# Side-chain replacements in a minibinder against an AAA+ ATPase domain

Target, an AAA+ ATPase domain-containing protein: MKAKTARLRQSATIEDVDYRAARGLDKSMFLKLTSADWIRRKHNLLITGPCGVGKSWLACALGQKACREDMSVAYHRASRLFTALALARADGRYAKLLKQIARVDLLILDDWGPETLTSDQRRDLMEIVEDRHEAKFIIVTSQVPVDQWYKIIGNPTLADAILDRLVHNAYRIELTGDSLRKRKPAQPETARA

Starting minibinder, 86 residues: MKKFSKKQLRRMLENLRRIIDGIKEDIDKNPPEIIELQFEISLLLFEEDAEYFENSNDEELLKEFEELREELIEAYREFKRRVRSQ

The predicted pose of the binder on its target:
Amino acid sequence: MKAKTARLRQSATIEDVDYRAARGLDKSMFLKLTSADWIRRKHNLLITGPCGVGKSWLACALGQKACREDMSVAYHRASRLFTALALARADGRYAKLLKQIARVDLLILDDWGPETLTSDQRRDLMEIVEDRHEAKFIIVTSQVPVDQWYKIIGNPTLADAILDRLVHNAYRIELTGDSLRKRKPAQPETARA
Amino acid sequence: MKKFSKKQLRRMLENLRRIIDGIKEDIDKNPPEIIELQFEISLLLFEEDAEYFENSNDEELLKEFEELREELIEAYREFKRRVRSQ
């Protein structure tokens, strides 16, 4: 089925979803993500917030929707993926593992941070995001706010290159674990133009 | 209705497992109303997937799917009991 990208009368826009407002997970947010045709547009999604607020669950729920769109989905906890890549370097399977990762339409990289990347891990992440910049996308979940990811990556030149690929046209969702009722936030920086 | 290969259905099962595990990981950390929402959405995802497994004509895949669904339902019942006793 060739892409039928005609705007549906009720389809949401990217701006309906791409915000950094502190709020809890809710049904309306989930429906907008699935009805906004986000999965078909293949934009990256960056989900941040404290431990246990639903980040991993949300990533996997969206991954299930992607599976229904005939997309291949791979899930990795970040620390375990980096360990697997280190072992693959040691036993000569590095290129094969990178190729397996590069084949999937949607990569879920769960629970990234807060530990700073080693030099090898930094290069691994660059290889992963380089292959996904055009036709493939990634969901990243992290306890660390996106604005602080440059510290996790280290090495200013590689951090800039990696973040340019991760955050270009990416949706950002910050979850708080607050109730569905609106609360007065202290003063989070929200990107609401 | 789309038809999925056995390999694709296996991937869907693996991801449904992660969905259940995600709720269990969150259950003591999120407010109860958010956890209930996660259960409700997850049950809907299972309902949407059921026809793909039923139409697969693979009894083993269907059995695995039903076992995951029952696990989710039991976890939801346990959650509801906890909330009620508070």
């Amino acid at each position: 089925m060739k892409a039928k990208t005609a705007r549906l009368r009720q389809s949401a826009t990217i701006e309906d979803v791409d915000y950094r407002a502190a709020r809890g997970l809710d049904k309306s947010m989930f429906l907008k993500l699935t009805s906004a045709d986000w999965i078909r547009r293949k934009h990256n999604l960056l989900i941040t917030g404290p431990c246990g607020v639903g980040k991993s669950w949300l990533a996997c729920a969206l991954g299930q929707k992607a599976c229904r769109e005939d997309m291949s989905v791979a899930y990795h906890r970040a620390s375990r993926l980096f360990t697997a890549l280190a072992l693959a370097r040691a036993d000569g399977r590095y290129a094969k593992l990178l190729k397996q990762i590069a084949r999937v339409d949607l990569l879920i990289l769960d629970d990234w941070g807060p530990e700073t990347l080693t030099s090898d891990q930094r290069r691994d992440l660059m290889e992963i995001v380089e292959d996904r910049h055009e036709a493939k996308f990634i969901i990243v979940t992290s306890q660390v706010p996106v604005d602080q990811w440059y510290k996790i990556i280290g090495n200013p030149t590689l951090a800039d290159a990696i973040l340019d690929r991760l955050v270009h046209n990416a949706y950002r969702i910050e979850l708080t674990g607050d109730s569905l009722r609106k609360r007065k936030p202290a003063q989070p920086e929200t990107a609401r133009a | 209705m789309k038809k999925f290969s056995k390999k694709q259905l296996r991937r869907m099962l693996e991801n449904l497992r992660r969905i259940i595990d995600g709720i269990k990981e969150d259950i003591d950390k999120n407010p109860p109303e958010i956890i209930e929402l996660q259960f409700e959405i997850s049950l809907l995802l299972f309902e949407e997937d059921a026809e793909y497994f039923e139409n697969s004509n693979d009894e083993e895949l269907l059995k695995e799917f039903e076992e995951l669904r029952e696990e989710l339902i039991e976890a939801y019942r346990e959650f509801k009991r906890r909330v009620r006793s508070q």

The target site combines a helical surface, running from S56 to E69, with the L25–F30 segment, the C51–G54 loop and strand residues V73 and Y75. It offers nonpolar side chains such as W57 and A61 alongside the positively charged K27, K65 and R68. The binder meets it mainly through helices 1 and 2.

All structures and binding effects here are computed predictions, not measurements. Each design is compared with the template, the best sequence so far, beginning with the starting minibinder.

## 1. R18E/N30H

Binder R18, in helix 1, lies against target C60 and Y75. Loop residue N30 hydrogen-bonds to the backbone of target G52 and V53.

The design scores far below the template, and no reliable pose emerges. Reversing the charge at 18 or placing a ring against the target loop could each be responsible.

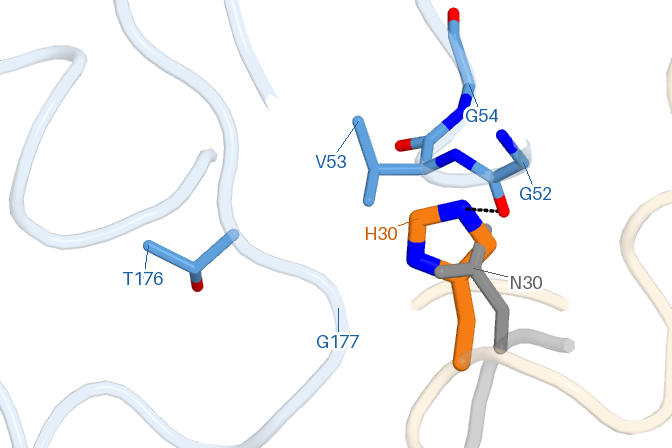
N30H near target G52 and V53, with the old side chain gray, the new one orange and target residues blue. Throughout, dashed lines are the polar contacts of just the one model drawn; the text goes by what most predictions agree on, which may be fewer bonds.

## 2. G22H/L44E

Binder G22, in helix 1, only grazes target W57, and L44, in helix 2, has no persistent partner.

The pair is expected to enhance affinity and becomes the template. H22 packs against target S56, W57 and C60, while E44 forms a salt bridge with target K27. Binder M12 loses a backbone hydrogen bond to target Q64. Filling the space beside glycine and pairing a lysine are both plausible gains, though their shares are unknown.

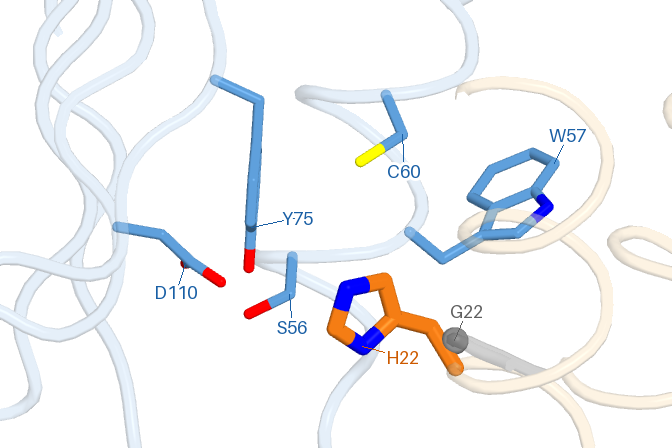
G22H beside target S56, W57, C60 and Y75.

## 3. S42K/D49A

In helix 2, binder S42 hydrogen-bonds to target W57. D49 hydrogen-bonds to target Q64 and forms a salt bridge with R68.

These replacements are predicted to be strongly deleterious, leaving no dependable binding mode. Alanine can make neither interaction of D49, and lysine may be too long for the space beside W57.

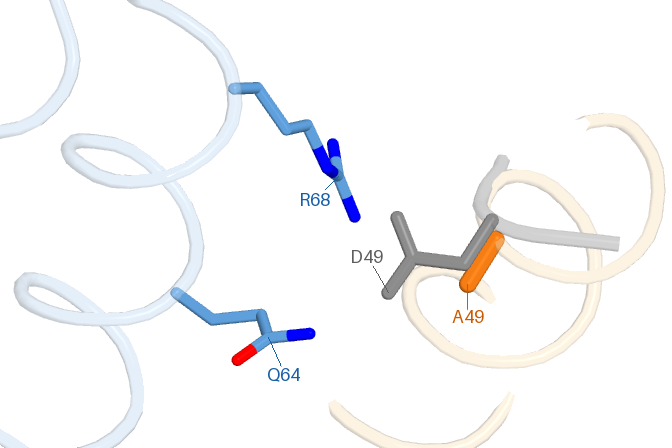
D49A, overlaid on the template's pose, with target Q64 and R68.

## 4. L16I/D26E

Both positions are in helix 1: L16 rests on target Q64, and binder D26 brushes target G54 and W57.

The result falls far below the template. I16 now scarcely reaches Q64, and E26 adds only a glancing contact with target S56. These small differences do not explain so large a drop, although the β-branched isoleucine may suit the helix less well than leucine.

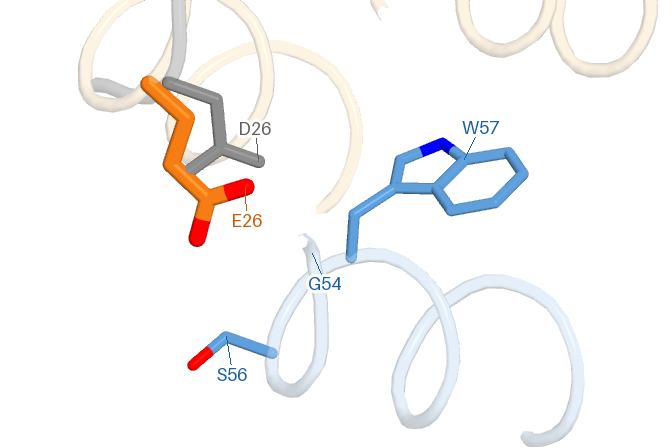
D26E near target G54, S56 and W57, with the template overlaid on the new pose.

## 5. N15W/I41W

Binder N15, in helix 1, hydrogen-bonds to target Q64 and the C60 backbone. I41, in helix 2, packs against target F30 and W57.

The two tryptophans are expected to reduce affinity sharply. W15 spreads from target C60 and Q64 to V73, Y75 and I108, but makes neither hydrogen bond. W41 extends to target L25, D26 and K27, which binder L37 stops touching. The large rings appear to displace existing interactions, so broader contact need not mean a better fit.

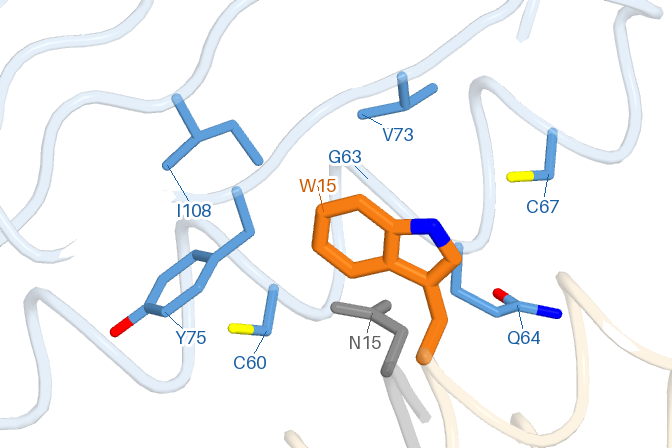
N15W among target C60, Q64, C67, V73 and Y75.

## 6. L16I/E44I

Binder L16 contacts target Q64, and E44 holds the salt bridge to target K27.

This design scores well below the template. I16 still packs against Q64, but I44 finds no lasting partner. Loss of the charge pair is a likely cost. However, L16I also appears in design 4, so it may contribute to both drops.

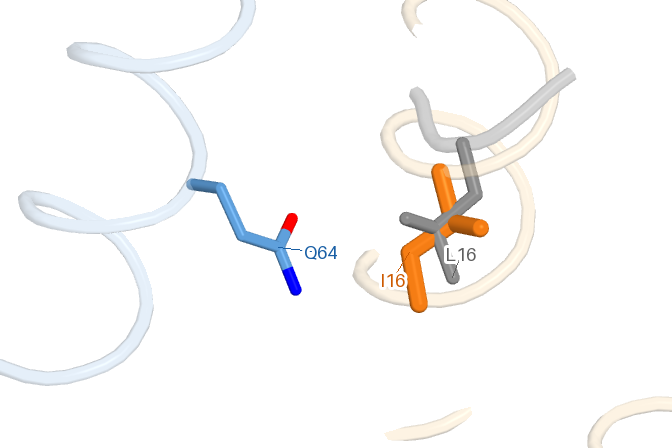
L16I next to target Q64.

## 7. L37M/D49K

Binder L37, in helix 2, covers target L25, D26 and K27. D49 engages target Q64 and R68.

The prediction is strongly deleterious, with no trustworthy placement of the binder. Lysine at 49 would face the like-charged R68, which seems more disruptive than exchanging leucine for methionine, though neither replacement is tested alone.

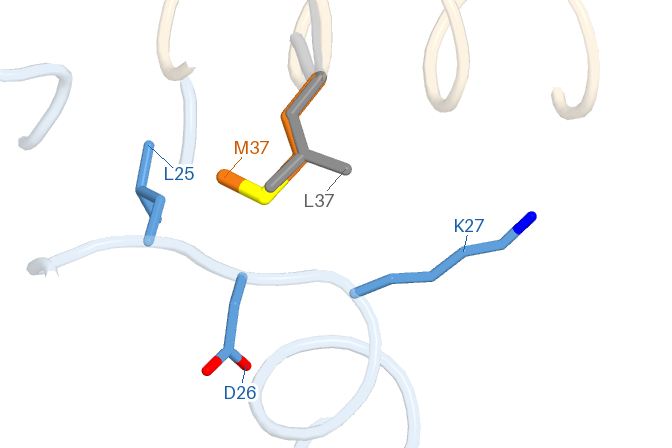
L37M, overlaid on the template's pose, with target L25, D26 and K27.

## 8. L16F/L45N

Binder L16 sits against target Q64. L45, in helix 2, packs against target A61 and K65, and its backbone hydrogen-bonds to R68.

A large loss of affinity is predicted, and the pose is uncertain. Phenylalanine may crowd Q64, while asparagine would put a short polar group where leucine supplies nonpolar packing.

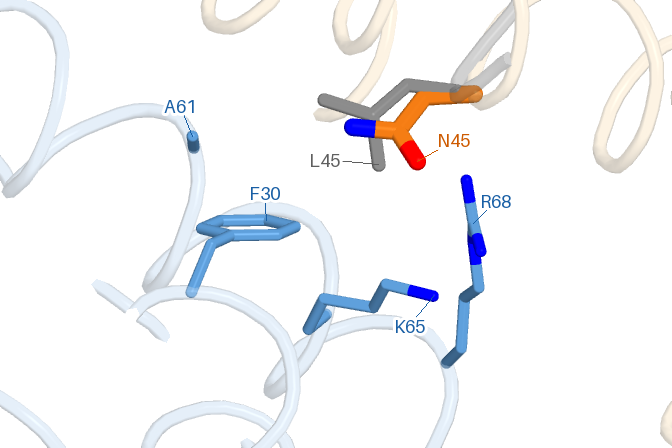
L45N, overlaid on the template's pose, near target A61, K65 and R68.

## 9. N30A/E33S

Binder N30 packs against target G52 and V53 and hydrogen-bonds to their backbone. E33, in helix 2, touches target L180.

The design scores above the template and replaces it. A30 keeps just a faint contact with G52, and S33 has no regular partner. The contacts do not explain the gain, but the N30 hydrogen bonds are evidently dispensable in this pairing. Smaller side chains may let this end of the binder settle more easily.

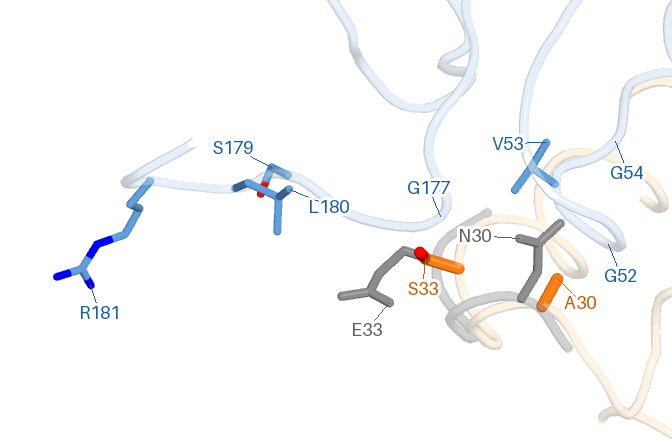
N30A and E33S near target G52, V53, S179 and L180.

## 10. F4D/D26N

Binder F4, in the N-terminal loop, leans on target R68, and binder D26 now packs against target G52.

The pair is predicted to be roughly neutral and is not kept. D4 makes no stable contact, and N26 only skims G52. The pose shifts, and binder Q8 gains hydrogen bonds to the backbone of target C67 and R68, perhaps offsetting the lost packing.

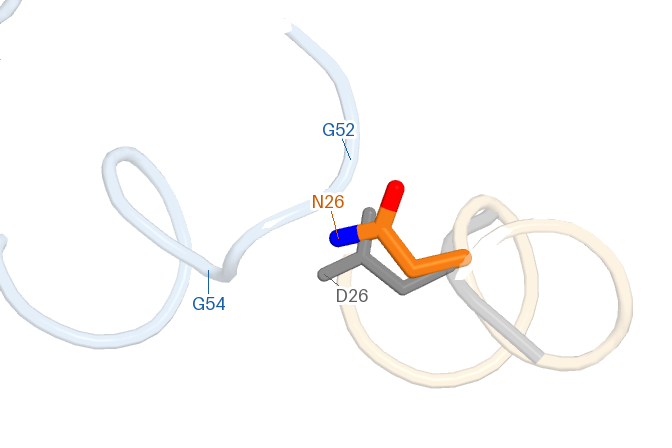
D26N near target G52 and G54, with the template overlaid on the new pose.

## 11. Q38E/D49L

Binder Q38, in helix 2, lies against target W57, while D49 makes its polar contacts with target Q64 and R68.

Predicted affinity drops steeply, and the complex has no convincing geometry. Leucine cannot replace the carboxylate at 49, and a charge at 38 may be costly to bury beside the tryptophan.

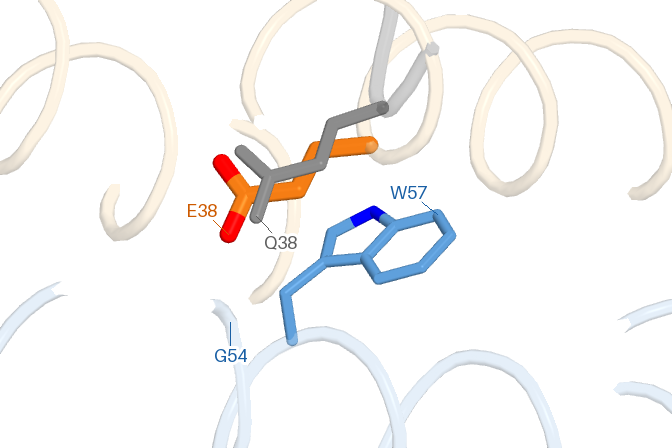
Q38E, overlaid on the template's pose, with target G54 and W57.

## 12. F4Y/L45M

Binder F4 touches target R68. L45 contacts target A61 and K65, with a backbone hydrogen bond to R68.

The design scores about level with the template, which stays. Y4 hydrogen-bonds to the backbone of target R68 and also touches D70. M45 packs against target A61 and Q64 but gives up K65 and the bond to R68. Binder Q8 and M12 gain hydrogen bonds. These conservative replacements seem to trade one set of contacts for a comparable one.

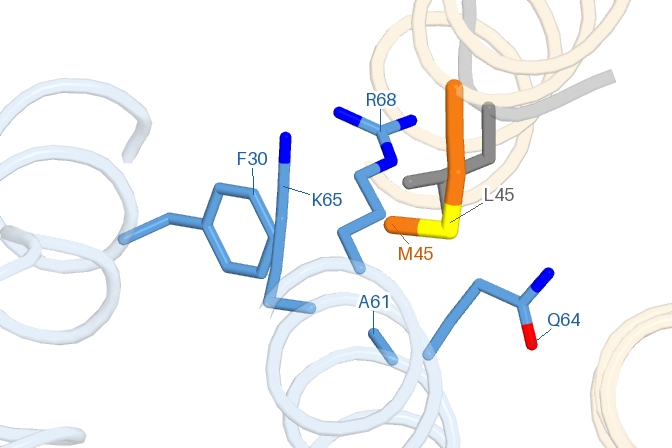
L45M among target A61, Q64, K65 and R68.

## 13. R11N/D28P

In helix 1, binder R11 lightly touches target S72 and V73, and D28 makes no sustained contact.

The replacements are predicted to be beneficial and are carried forward. N11 hydrogen-bonds to the backbone of target V73, suggesting that a short amide suits this strand better than a long arginine. P28 stays off the target, so any effect is probably indirect, through the shape of the helix end. Binder E40 also gains a salt bridge to target K27, while binder D26 leaves target G52.

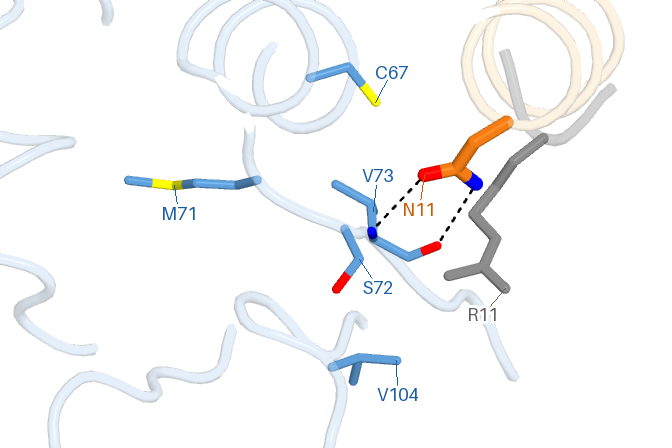
R11N beside target M71, S72 and V73.

## 14. Q8I/R69H

Binder Q8, in helix 1, hydrogen-bonds to target D70. Binder R69, in helix 3, has no consistent target contact.

This combination ranks far below the template. I8 makes only marginal contact with target C67 and D70, and H69 stays off the target. The pose shifts, and binder K2 and M12 lose their hold on target R68. Removing the Q8 amide probably loosens this end, although an internal effect of H69 cannot be excluded.

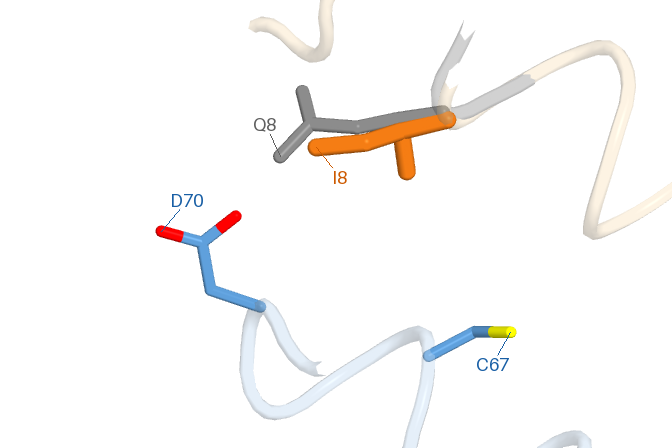
Q8I near target C67 and D70, with the template overlaid on the new pose.

## 15. I19L/L37A

Binder I19, in helix 1, packs against target C60 and A61, and L37 lies across target L25, D26 and K27.

The pair is expected to reduce affinity greatly, and no credible pose results. Alanine likely leaves the L25–K27 patch uncovered, and leucine's different branching may fit poorly at 19.

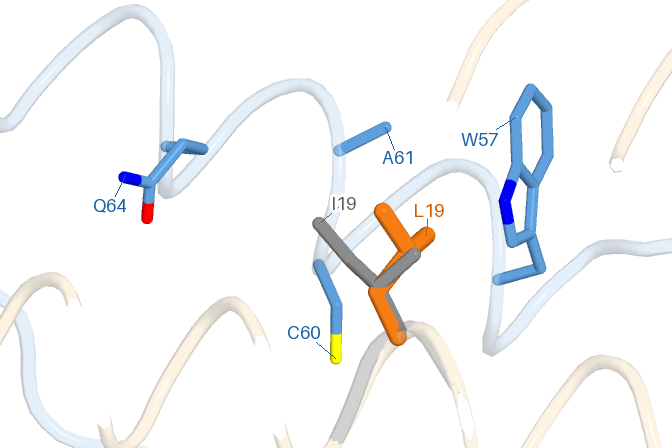
I19L, overlaid on the template's pose, near target W57, C60, A61 and Q64.

## 16. S42T/D49L

Binder S42 hydrogen-bonds to target W57, and D49 links target Q64 and R68.

The design scores much lower than the template. T42 retains the hydrogen bond, whereas L49 merely packs against Q64. The pose shifts, binder K2 and L45 lose their hydrogen bonds to target R68, and binder K29 leaves target C51. With the bond at 42 preserved, the missing carboxylate is the likelier cause, consistent with every other design that replaces D49.

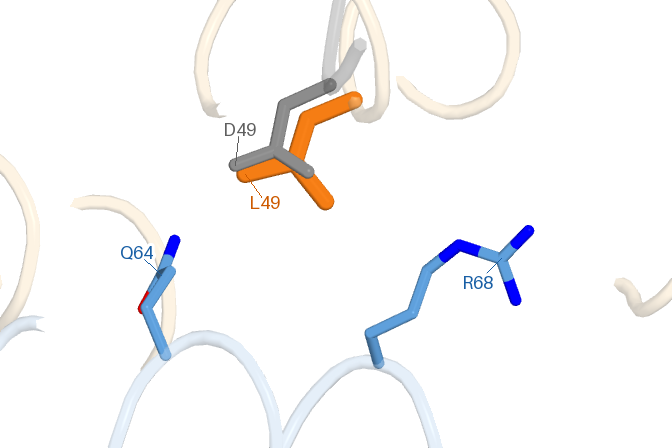
D49L facing target Q64 and R68.

## What the predictions favor against this target

The best design is number 13, which scores far above the start and has a confidently modelled interface. It carries R11N/G22H/D28P/N30A/E33S/L44E.

Final sequence: MKKFSKKQLRNMLENLRRIIDHIKEDIPKAPPSIIELQFEISLELFEEDAEYFENSNDEELLKEFEELREELIEAYREFKRRVRSQ

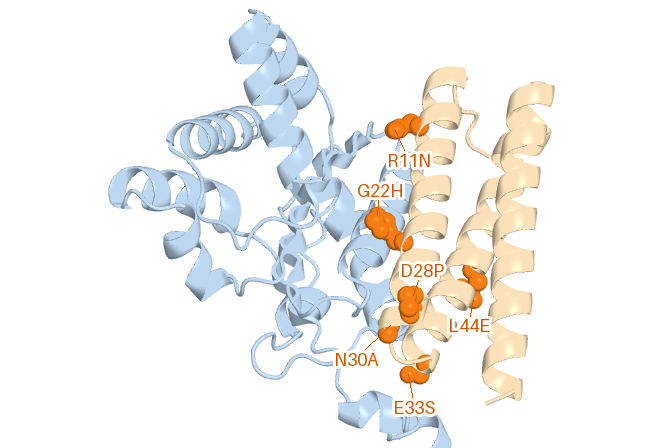
The final complex, with the target pale blue, the binder pale orange and side chains that differ from the start as orange spheres.

The predictions favor a closely fitted, largely nonpolar center. Binder I19, L37, I41 and L45 cover target L25, F30, W57, C60 and A61, and methionine appears acceptable at 45. H22 packs against target S56 and W57 and, in the final model, hydrogen-bonds to Y75. A small hydroxyl side chain at 42 accepts a hydrogen bond from target W57.

Around this center, the models favor acidic side chains on helix 2: E40 and E44 for target K27, E48 for K65 and R68, and D49 for R68 and Q64. Helix 1 benefits from amides, with Q8 reaching target D70 and N11 the V73 backbone. Small residues suit binder positions 30 and 33, and position 4 appears tolerant.

Because all replacements come in pairs, individual effects remain inferences. The most consistent warning is against removing the carboxylate at 49, followed by replacing L16 with isoleucine or phenylalanine. The predictions also argue against tryptophans at 15 and 41 together, and more tentatively against a negative charge at 18 or 38, a nonpolar residue at 8 or 44, and small or polar residues in place of L37 and L45.